Student: The target is a bacterial UBC core domain-containing protein, or perhaps one domain of it: MSLLPSADRRYLAGRGLEYREVTDGAQRGVILTGFRLPSAKYQVDAASILILLPSGYPDVAPDMFYALPWLQLVPAQRYPKAADQPVQFEGHRWQRWSRHNTSWRPGVDGLSTMLKRVEQALLEAA

The starting binder is a nanobody, numbered sequentially along its chain: QVQLVESGGGLVQPGRSLRLSCAASGYTSNFIYMAWYRQAPGKQRELVASILINGSTKYADSVKGRFTISRDNGKNTVYLQMNSLKPEDTAVYYCNVEGPDYWGQGTQVTVSS

The predicted pose of the binder on its target:
Amino acid sequence: MSLLPSADRRYLAGRGLEYREVTDGAQRGVILTGFRLPSAKYQVDAASILILLPSGYPDVAPDMFYALPWLQLVPAQRYPKAADQPVQFEGHRWQRWSRHNTSWRPGVDGLSTMLKRVEQALLEAA
Amino acid sequence: QVQLVESGGGLVQPGRSLRLSCAASGYTSNFIYMAWYRQAPGKQRELVASILINGSTKYADSVKGRFTISRDNGKNTVYLQMNSLKPEDTAVYYCNVEGPDYWGQGTQVTVSS
């Protein structure tokens, strides 16, 4: 059984995003592979992005997102604010991006909402 | 648990080649990101080349056309083929995977002028 609602699967397919659904113990999530990054901002041009799905998703929002490789701002060669802590998932130590948005509309919001938040965070990071 | 062992460094004349290897152990799946960094005395460590699991590569401008990064997922190994070496390439070369926690001890490359 898919971990994702049908609306999320249609959204990901419509954007042509490569992804896989993953579990590690009780944690469930989706990993987007080859996720494009803002030009010339990070030491790589693409990354894997993990979004963990909380109990009650999609009525409950995902809280944070996670990146591999760990993303450094260029030319400074440092991690963005609130992106310097690890989380262990699927045998990897992912870079946790602590970005909290409080508005979430059950029945409306899903991965389309969350990925816009991810994109905005990656664009605005300092 | 993850251990990275670099090899292949040494002293060479300008214009010659070296091939660096970094073998990884203690890991249960393929690394998403493998990279070579280098650090010359008195300078910050800089990215030399990186390779993602999907085969995408990135190179520092100073090494494009001379260095090639590659990986063997069956051996959990990343390579750096360094051709047309210049004195400016003299540095300790470090293997890195995925983030700040997994670095090799480094291998010295010296290009004598």
């Amino acid at each position: 059984m898919s971990l994702l609602p049908s609306a999320d699967r249609r959204y990901l397919a419509g954007r042509g995003l490569e992804y896989r659904e993953v579990t590690d113990g009780a944690q469930r999530g989706v990993i987007l592979t080859g996720f494009r990054l803002p030009s010339a901002k990070y030491q790589v041009d693409a990354a894997s992005i993990l979004i963990l799905l909380p109990s009650g998703y999609p009525d409950v929002a995902p809280d944070m997102f996670y990146a591999l490789p760990w993303l450094q701002l260029v030319p400074a060669q440092r991690y963005p604010k609130a992106a310097d802590q690890p989380v262990q998932f699927e045998g990897h130590r992912w870079q946790r991006w602590s970005r909290h948005n409080t508005s979430w509309r059950p029945g409306v919001d899903g991965l389309s909402t969350m990925l816009k938040r991810v994109e905005q965070a990656l664009l605005e990071a300092a | 648990q993850v251990q990275l062992v670099e090899s292949g460094g040494g002293l060479v004349q300008p214009g010659r080649s070296l091939r660096l290897s970094c073998a990884a152990s203690g890991y249960t799946s393929n690394f998403i990101y493998m990279a070579w960094y280098r650090q010359a005395p008195g300078k910050q460590r800089e990215l030399v080349a990186s390779i993602l699991i999907n085969g995408s590569t990135k190179y520092a401008d100073s090494v494009k056309g001379r260095f090639t990064i590659s990986r063997d997922n069956g051996k959990n190994t990343v390579y750096l083929q360094m051709n047309s070496l210049k004195p400016e390439d003299t540095a300790v070369y470090y293997c890195n995977v995925e983030g700040p926690d997994y670095w090799g001890q480094g291998t010295q490359v010296t290009v004598s002028s």

How does it sit?

Tutor: All structures and binding outcomes here are computed, not measured. In CDR1, Y27 hydrogen-bonds to target H92, I32 rests on target L68, and Y33 lies against target V44 and P69. In CDR2, K58 touches target Q43 and forms a salt bridge with target D45. In CDR3, E98 meets target L68 and hydrogen-bonds to target H92 and, backbone to backbone, W70. Binder P100 lies against target W70 and Y79, while binder D101 pairs with target R93.

Student: Is it true that D101V would leave binding unaffected?

Tutor: No, predicted binding drops sharply. Valine cannot keep the aspartate's salt bridge with target R93, and the candidate finds no reliable placement. The starting arrangement may depend on that charge pair.

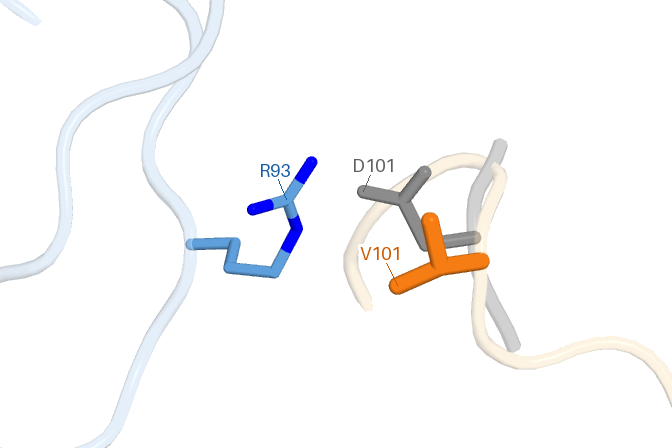
D101V overlaid on the earlier pose near target R93, with the old side chain gray, the new one orange and target residues blue. Only one of the repeated predictions is pictured each time, with dashes for its possible hydrogen bonds; the discussion ignores those that don't recur across predictions.

Student: Is G99E an upgrade?

Tutor: No, it is a large predicted downgrade. This CDR3 glycine only grazes target W70 and Y79, yet with glutamate the complex becomes uncertain. Perhaps the loop needs glycine's flexibility or has no room for a side chain.

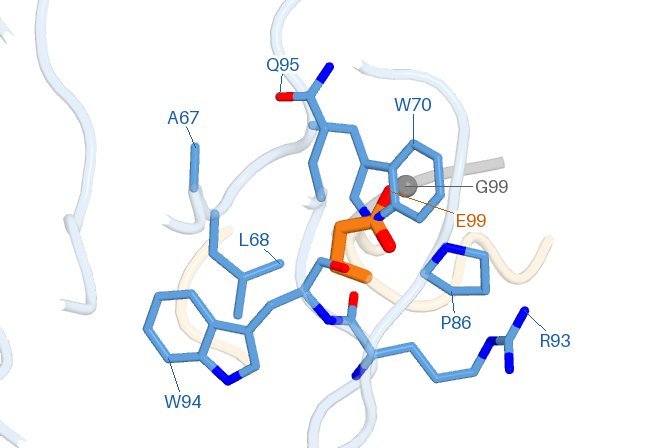
G99E overlaid on the earlier pose, with target residues including L68, W70 and R93.

Student: Would you expect P100T to loosen the binder's hold?

Tutor: No, the modelled hold tightens. Threonine keeps proline's contact with target W70 but leaves Y79. Binder G99 gains backbone hydrogen bonds to target Q72 and Y79, and binder D101 trades its salt bridge for a backbone bond to target Y79. Binder K58 also leaves target Q43. Removing proline's rigid ring probably lets CDR3 settle differently. This becomes the baseline.

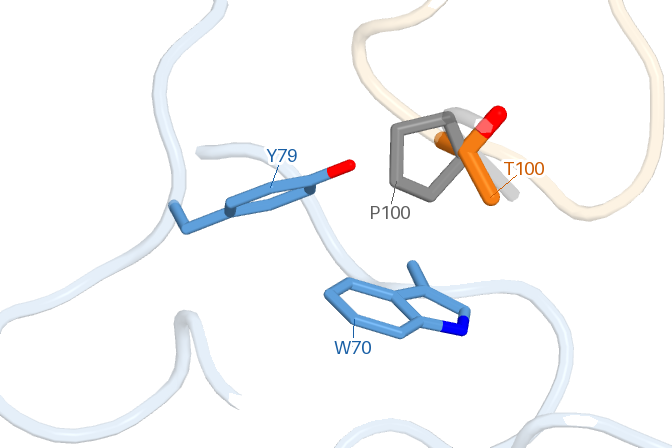
P100T beside target W70 and Y79.

Student: Would I32V+Y33F+D101V leave binding as it is?

Tutor: No, computed binding falls steeply. In the baseline, I32 touches target L68 and H92, Y33 covers target V44 and P69, and D101 lies against target Y79. The candidate has no dependable pose, and the mutations cannot be judged separately.

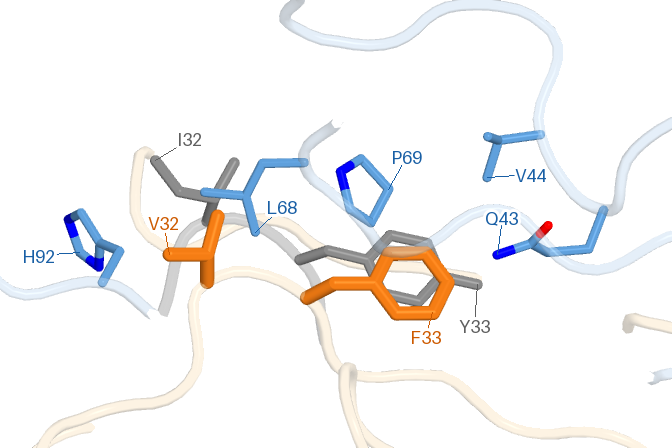
Y33F and I32V with target Q43, V44, L68, P69 and H92.

Student: Is D101L an upgrade?

Tutor: Yes, a predicted upgrade, and the new baseline. Leucine keeps the backbone bond and contact with target Y79 and extends to target Q72 and R78, although binder G99 loses its bond to Y79. With the salt bridge already gone, a nonpolar side chain plausibly fits better against the aromatic ring and the carbon stretches of those neighbors.

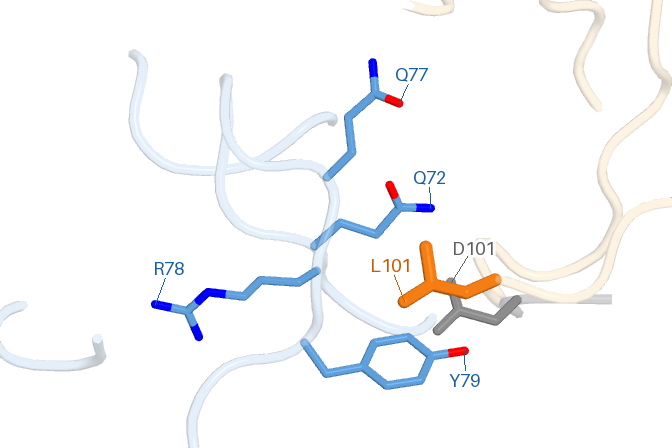
D101L among target Q72, Q77, R78 and Y79.

Student: Would L101W loosen the hold?

Tutor: Yes, it loosens greatly in the model. Tryptophan stays on target Y79 but exchanges Q72 and R78 for Q77. Binder G99 regains its bond to target Y79, while binder S29 loses one to the backbone of target G91. The double ring seems too large for leucine's niche.

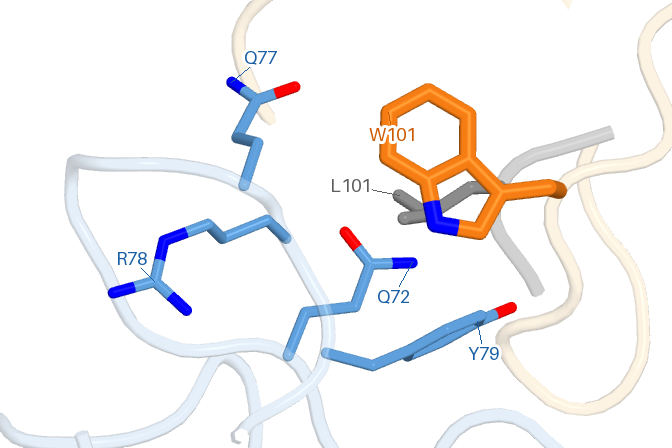
L101W among target Q72, Q77, R78 and Y79.

Student: Is binding indifferent to T100P?

Tutor: No, it is predicted to drop heavily. Threonine rests on target W70, and restoring proline leaves no convincing pose. Proline may block the loop shape that L101 needs, with no aspartate left to pair with target R93.

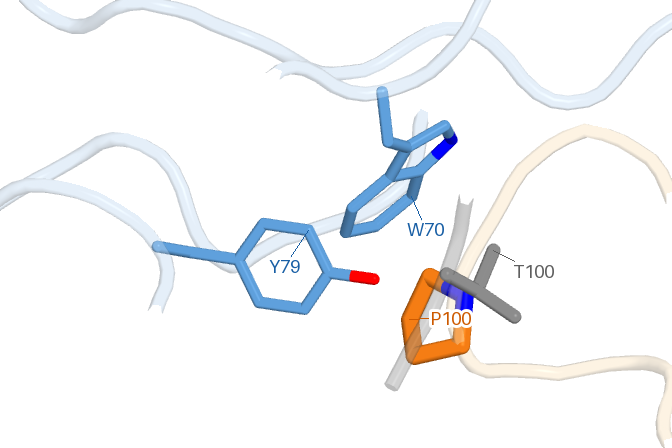
T100P beside target W70 and Y79.

Student: Is I32V+T100F+L101V an upgrade?

Tutor: Yes, the predictions favor it, and it becomes the baseline. Binder V32 keeps target L68 and swaps H92 for P69. F100 sets an aromatic ring against target W70, and V101 retains leucine's contacts. In the binder's framework, Y37 and R45 engage target Q77 as Q44 leaves it, with R45 adding a hydrogen bond. Binder Y27 loses its bond to target G91. No single mutation can claim the gain, but the earlier failures involving V32 and V101 evidently depend on context.

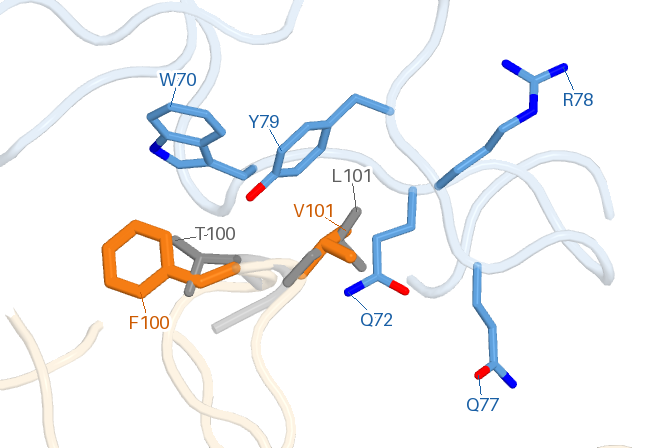
L101V and T100F with target W70, Q72, Q77, R78 and Y79.

Student: Would you expect K58R+E98N+F100P to weaken the grip?

Tutor: Yes, the computed grip is far weaker, and the pose shifts. Binder R58 gives up lysine's salt bridge with target D45 for backbone bonds to target Y42 and Q43. N98 keeps glutamate's contacts and adds a bond to target H92, while P100 touches target W70 and Y79. Binder Y27 and L52 gain packing, but binder S29 loses its bond to target G91, and Y37 and R45 lose contacts with target Q77. The new contacts apparently fail to compensate.

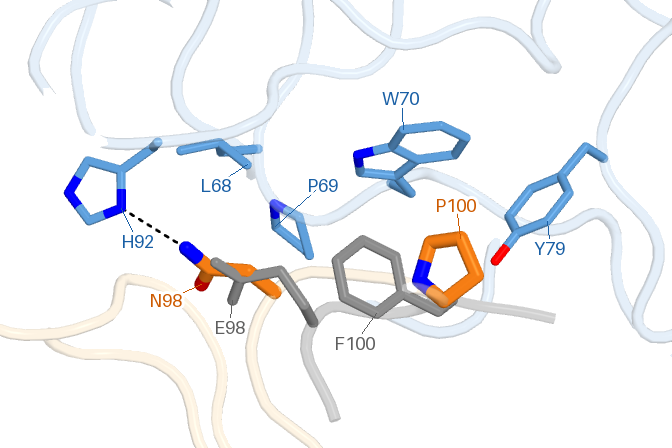
E98N and F100P with target L68, P69, W70, Y79 and H92.

Student: Would binding be unaffected by N30T+Y33F+K58G?

Tutor: No, the model shows a large drop. Binder position 30 just brushes target H92 either way. F33 keeps target V44 and P69 but loses Q43, and G58 cannot bridge to target D45. Binder R45 also loses a hydrogen bond to target Q77, and V101 leaves target R78. The missing salt bridge is a reasonable suspect, though it is not isolated.

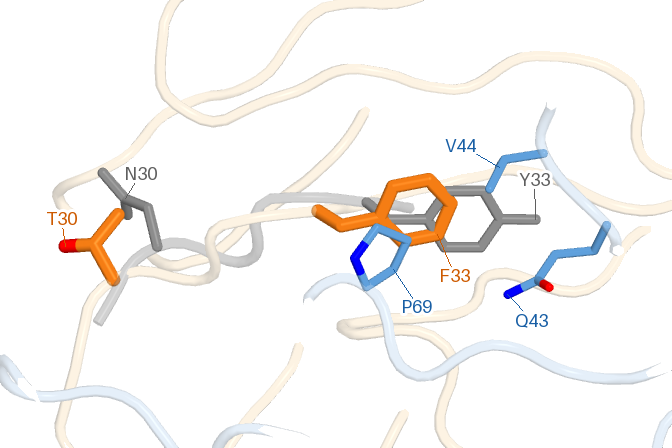
Y33F and N30T with target Q43, V44 and P69.

Student: Is N30R+F100A+V101L an upgrade?

Tutor: No, it is a severe predicted downgrade, without a trustworthy pose. Arginine adds bulk and charge where binder N30 hardly meets target H92, and alanine removes the ring lying on target W70. Leucine fits position 101 in an earlier baseline, so I suspect the other mutations more.

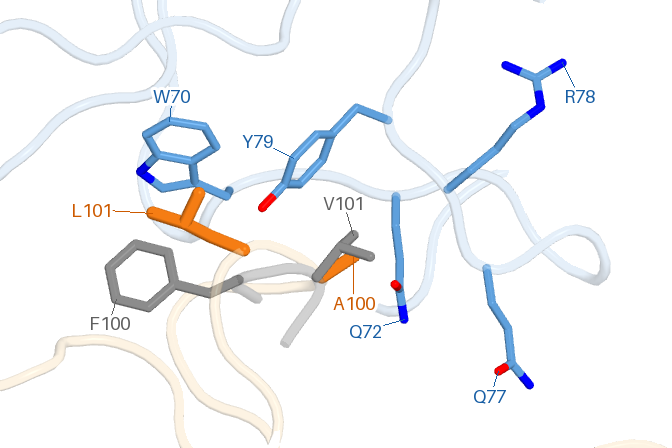
V101L and F100A with target W70, Q72, Q77, R78 and Y79.

Student: Would S29Y loosen the hold?

Tutor: Yes, the expected hold is much looser. This CDR1 serine hydrogen-bonds to the backbone of target G91, and with tyrosine the binder's placement is unresolved. Tyrosine has a hydroxyl too, but probably carries it too far out to serve.

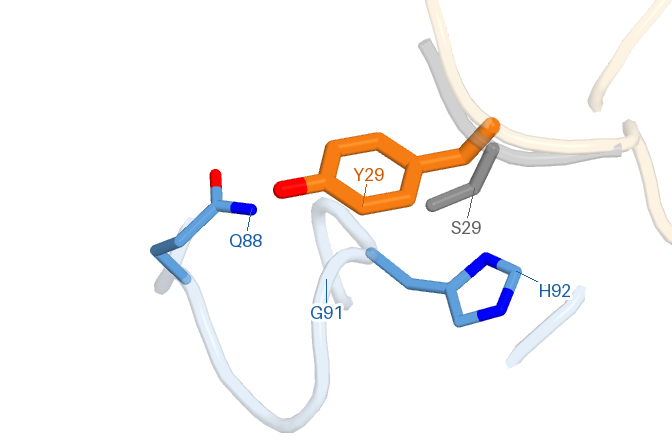
S29Y overlaid on the earlier pose near target Q88, G91 and H92.

Student: Is it true that V101T would make no difference?

Tutor: No, predicted binding falls a long way. Valine nestles against target Q72, R78 and Y79, whereas threonine yields no reliable complex. Their shapes are similar, so replacing a methyl with a polar hydroxyl is the likely cost.

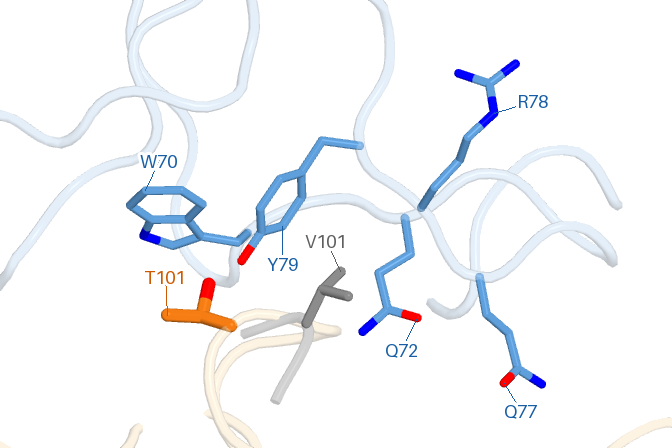
V101T overlaid on the earlier pose near target W70, Q72, Q77, R78 and Y79.

Student: Does S29V count as an upgrade?

Tutor: No, it is a major computed downgrade, with no settled pose. Valine's side chain cannot make serine's hydrogen bond to target G91. Together with the tyrosine result, this suggests the position needs both small size and a hydrogen-bond donor.

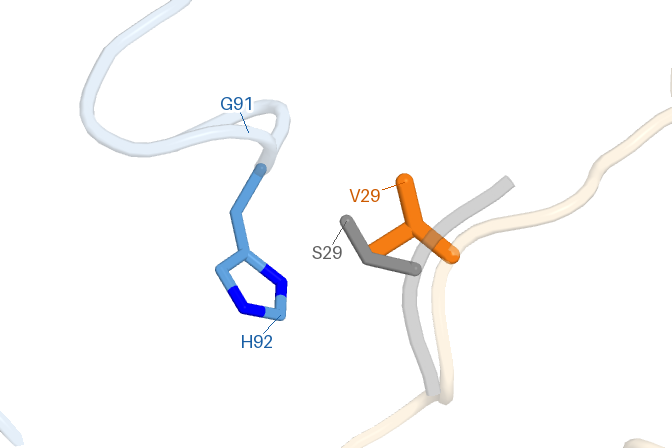
S29V overlaid on the earlier pose near target G91 and H92.

Student: Would you expect Y33W to loosen the grip?

Tutor: Yes, the modelled grip loosens drastically. Tyrosine fits against target Q43, V44 and P69, but tryptophan gives no credible placement. Its broader ring may not suit that surface.

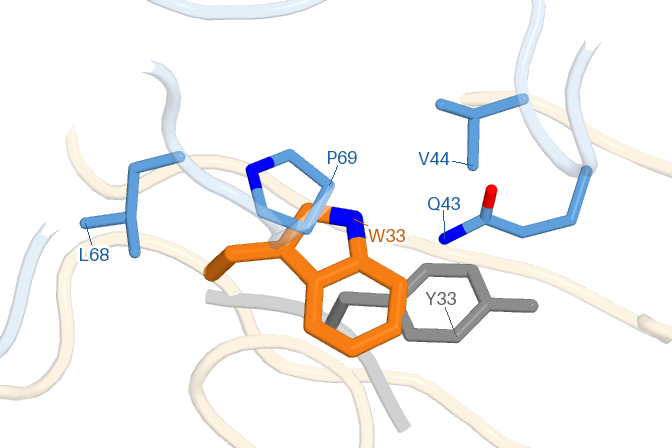
Y33W with target Q43, V44, L68 and P69.

Student: Would F100P alone leave binding unchanged?

Tutor: No, binding is predicted to fall sharply, and the pose becomes uncertain. Proline removes the aromatic ring from target W70 and constrains the backbone. It also does worse than threonine here, so the constraint probably matters.

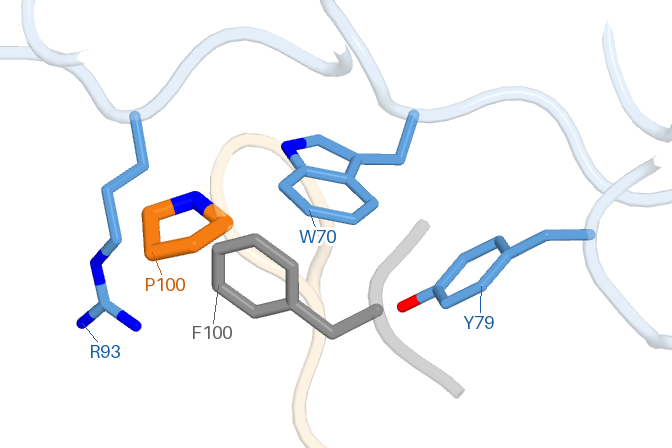
F100P overlaid on the earlier pose near target W70, Y79 and R93.

Student: Is G26P an upgrade?

Tutor: No, it is more of a predicted sidegrade, so the baseline stays. This CDR1 glycine only skims target R93, and proline makes no consistent contact. The position seems too peripheral to matter much.

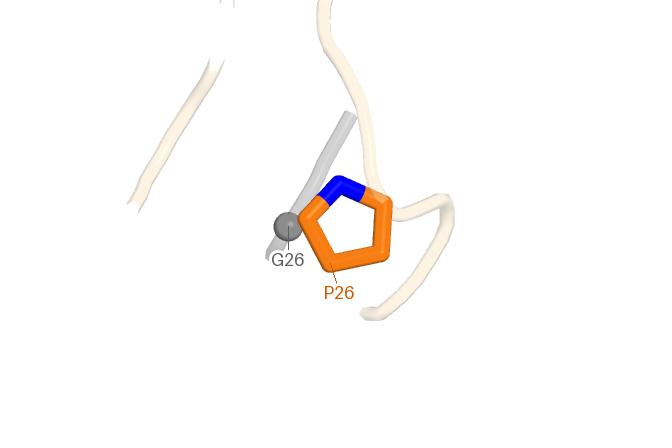
G26P, with no target residue close enough to be drawn.

Student: Which design comes out best overall?

Tutor: The one carrying I32V+P100F+D101V relative to the start. Its predicted binding is far better, and its modelled interface is confident: QVQLVESGGGLVQPGRSLRLSCAASGYTSNFVYMAWYRQAPGKQRELVASILINGSTKYADSVKGRFTISRDNGKNTVYLQMNSLKPEDTAVYYCNVEGFVYWGQGTQVTVSS

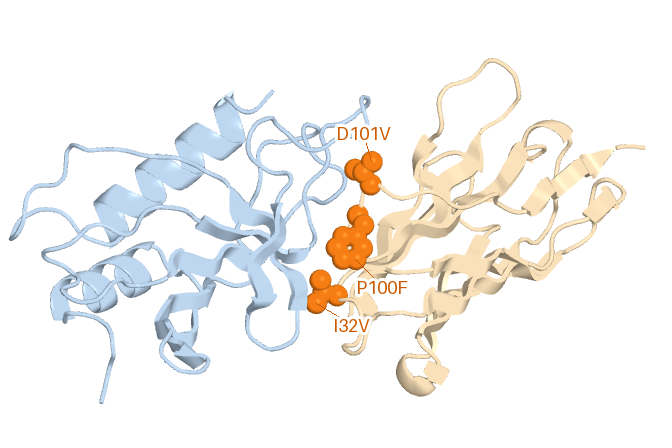
The final complex, with the target pale blue, the binder pale orange and side chains that differ from the start as orange spheres.

Student: What does this target want from a binder?

Tutor: The predictions favor a CDR3 that lies along target W70, Q72, R78 and Y79. Binder E98 pairs its backbone with target W70, and G99 bonds to target Q72. Position 100 does well with phenylalanine or threonine against target W70. With proline gone from there, position 101 suits a modest nonpolar side chain, valine or leucine depending on its neighbors.

Around that loop, the favored binder keeps a small hydrogen-bond donor, S29, at target G91, with Y27 against target R93. It places V32 on target L68 and P69, and Y33 on target Q43, V44 and P69. Its positive K58 faces target D45, while framework Y37 and R45 meet target Q77. Several of these positions are never varied alone, so their individual importance is less certain.

On the binder, the predictions argue against glutamate at 99, proline at 100, tryptophan or threonine at 101, tryptophan at 33, and tyrosine or valine at 29.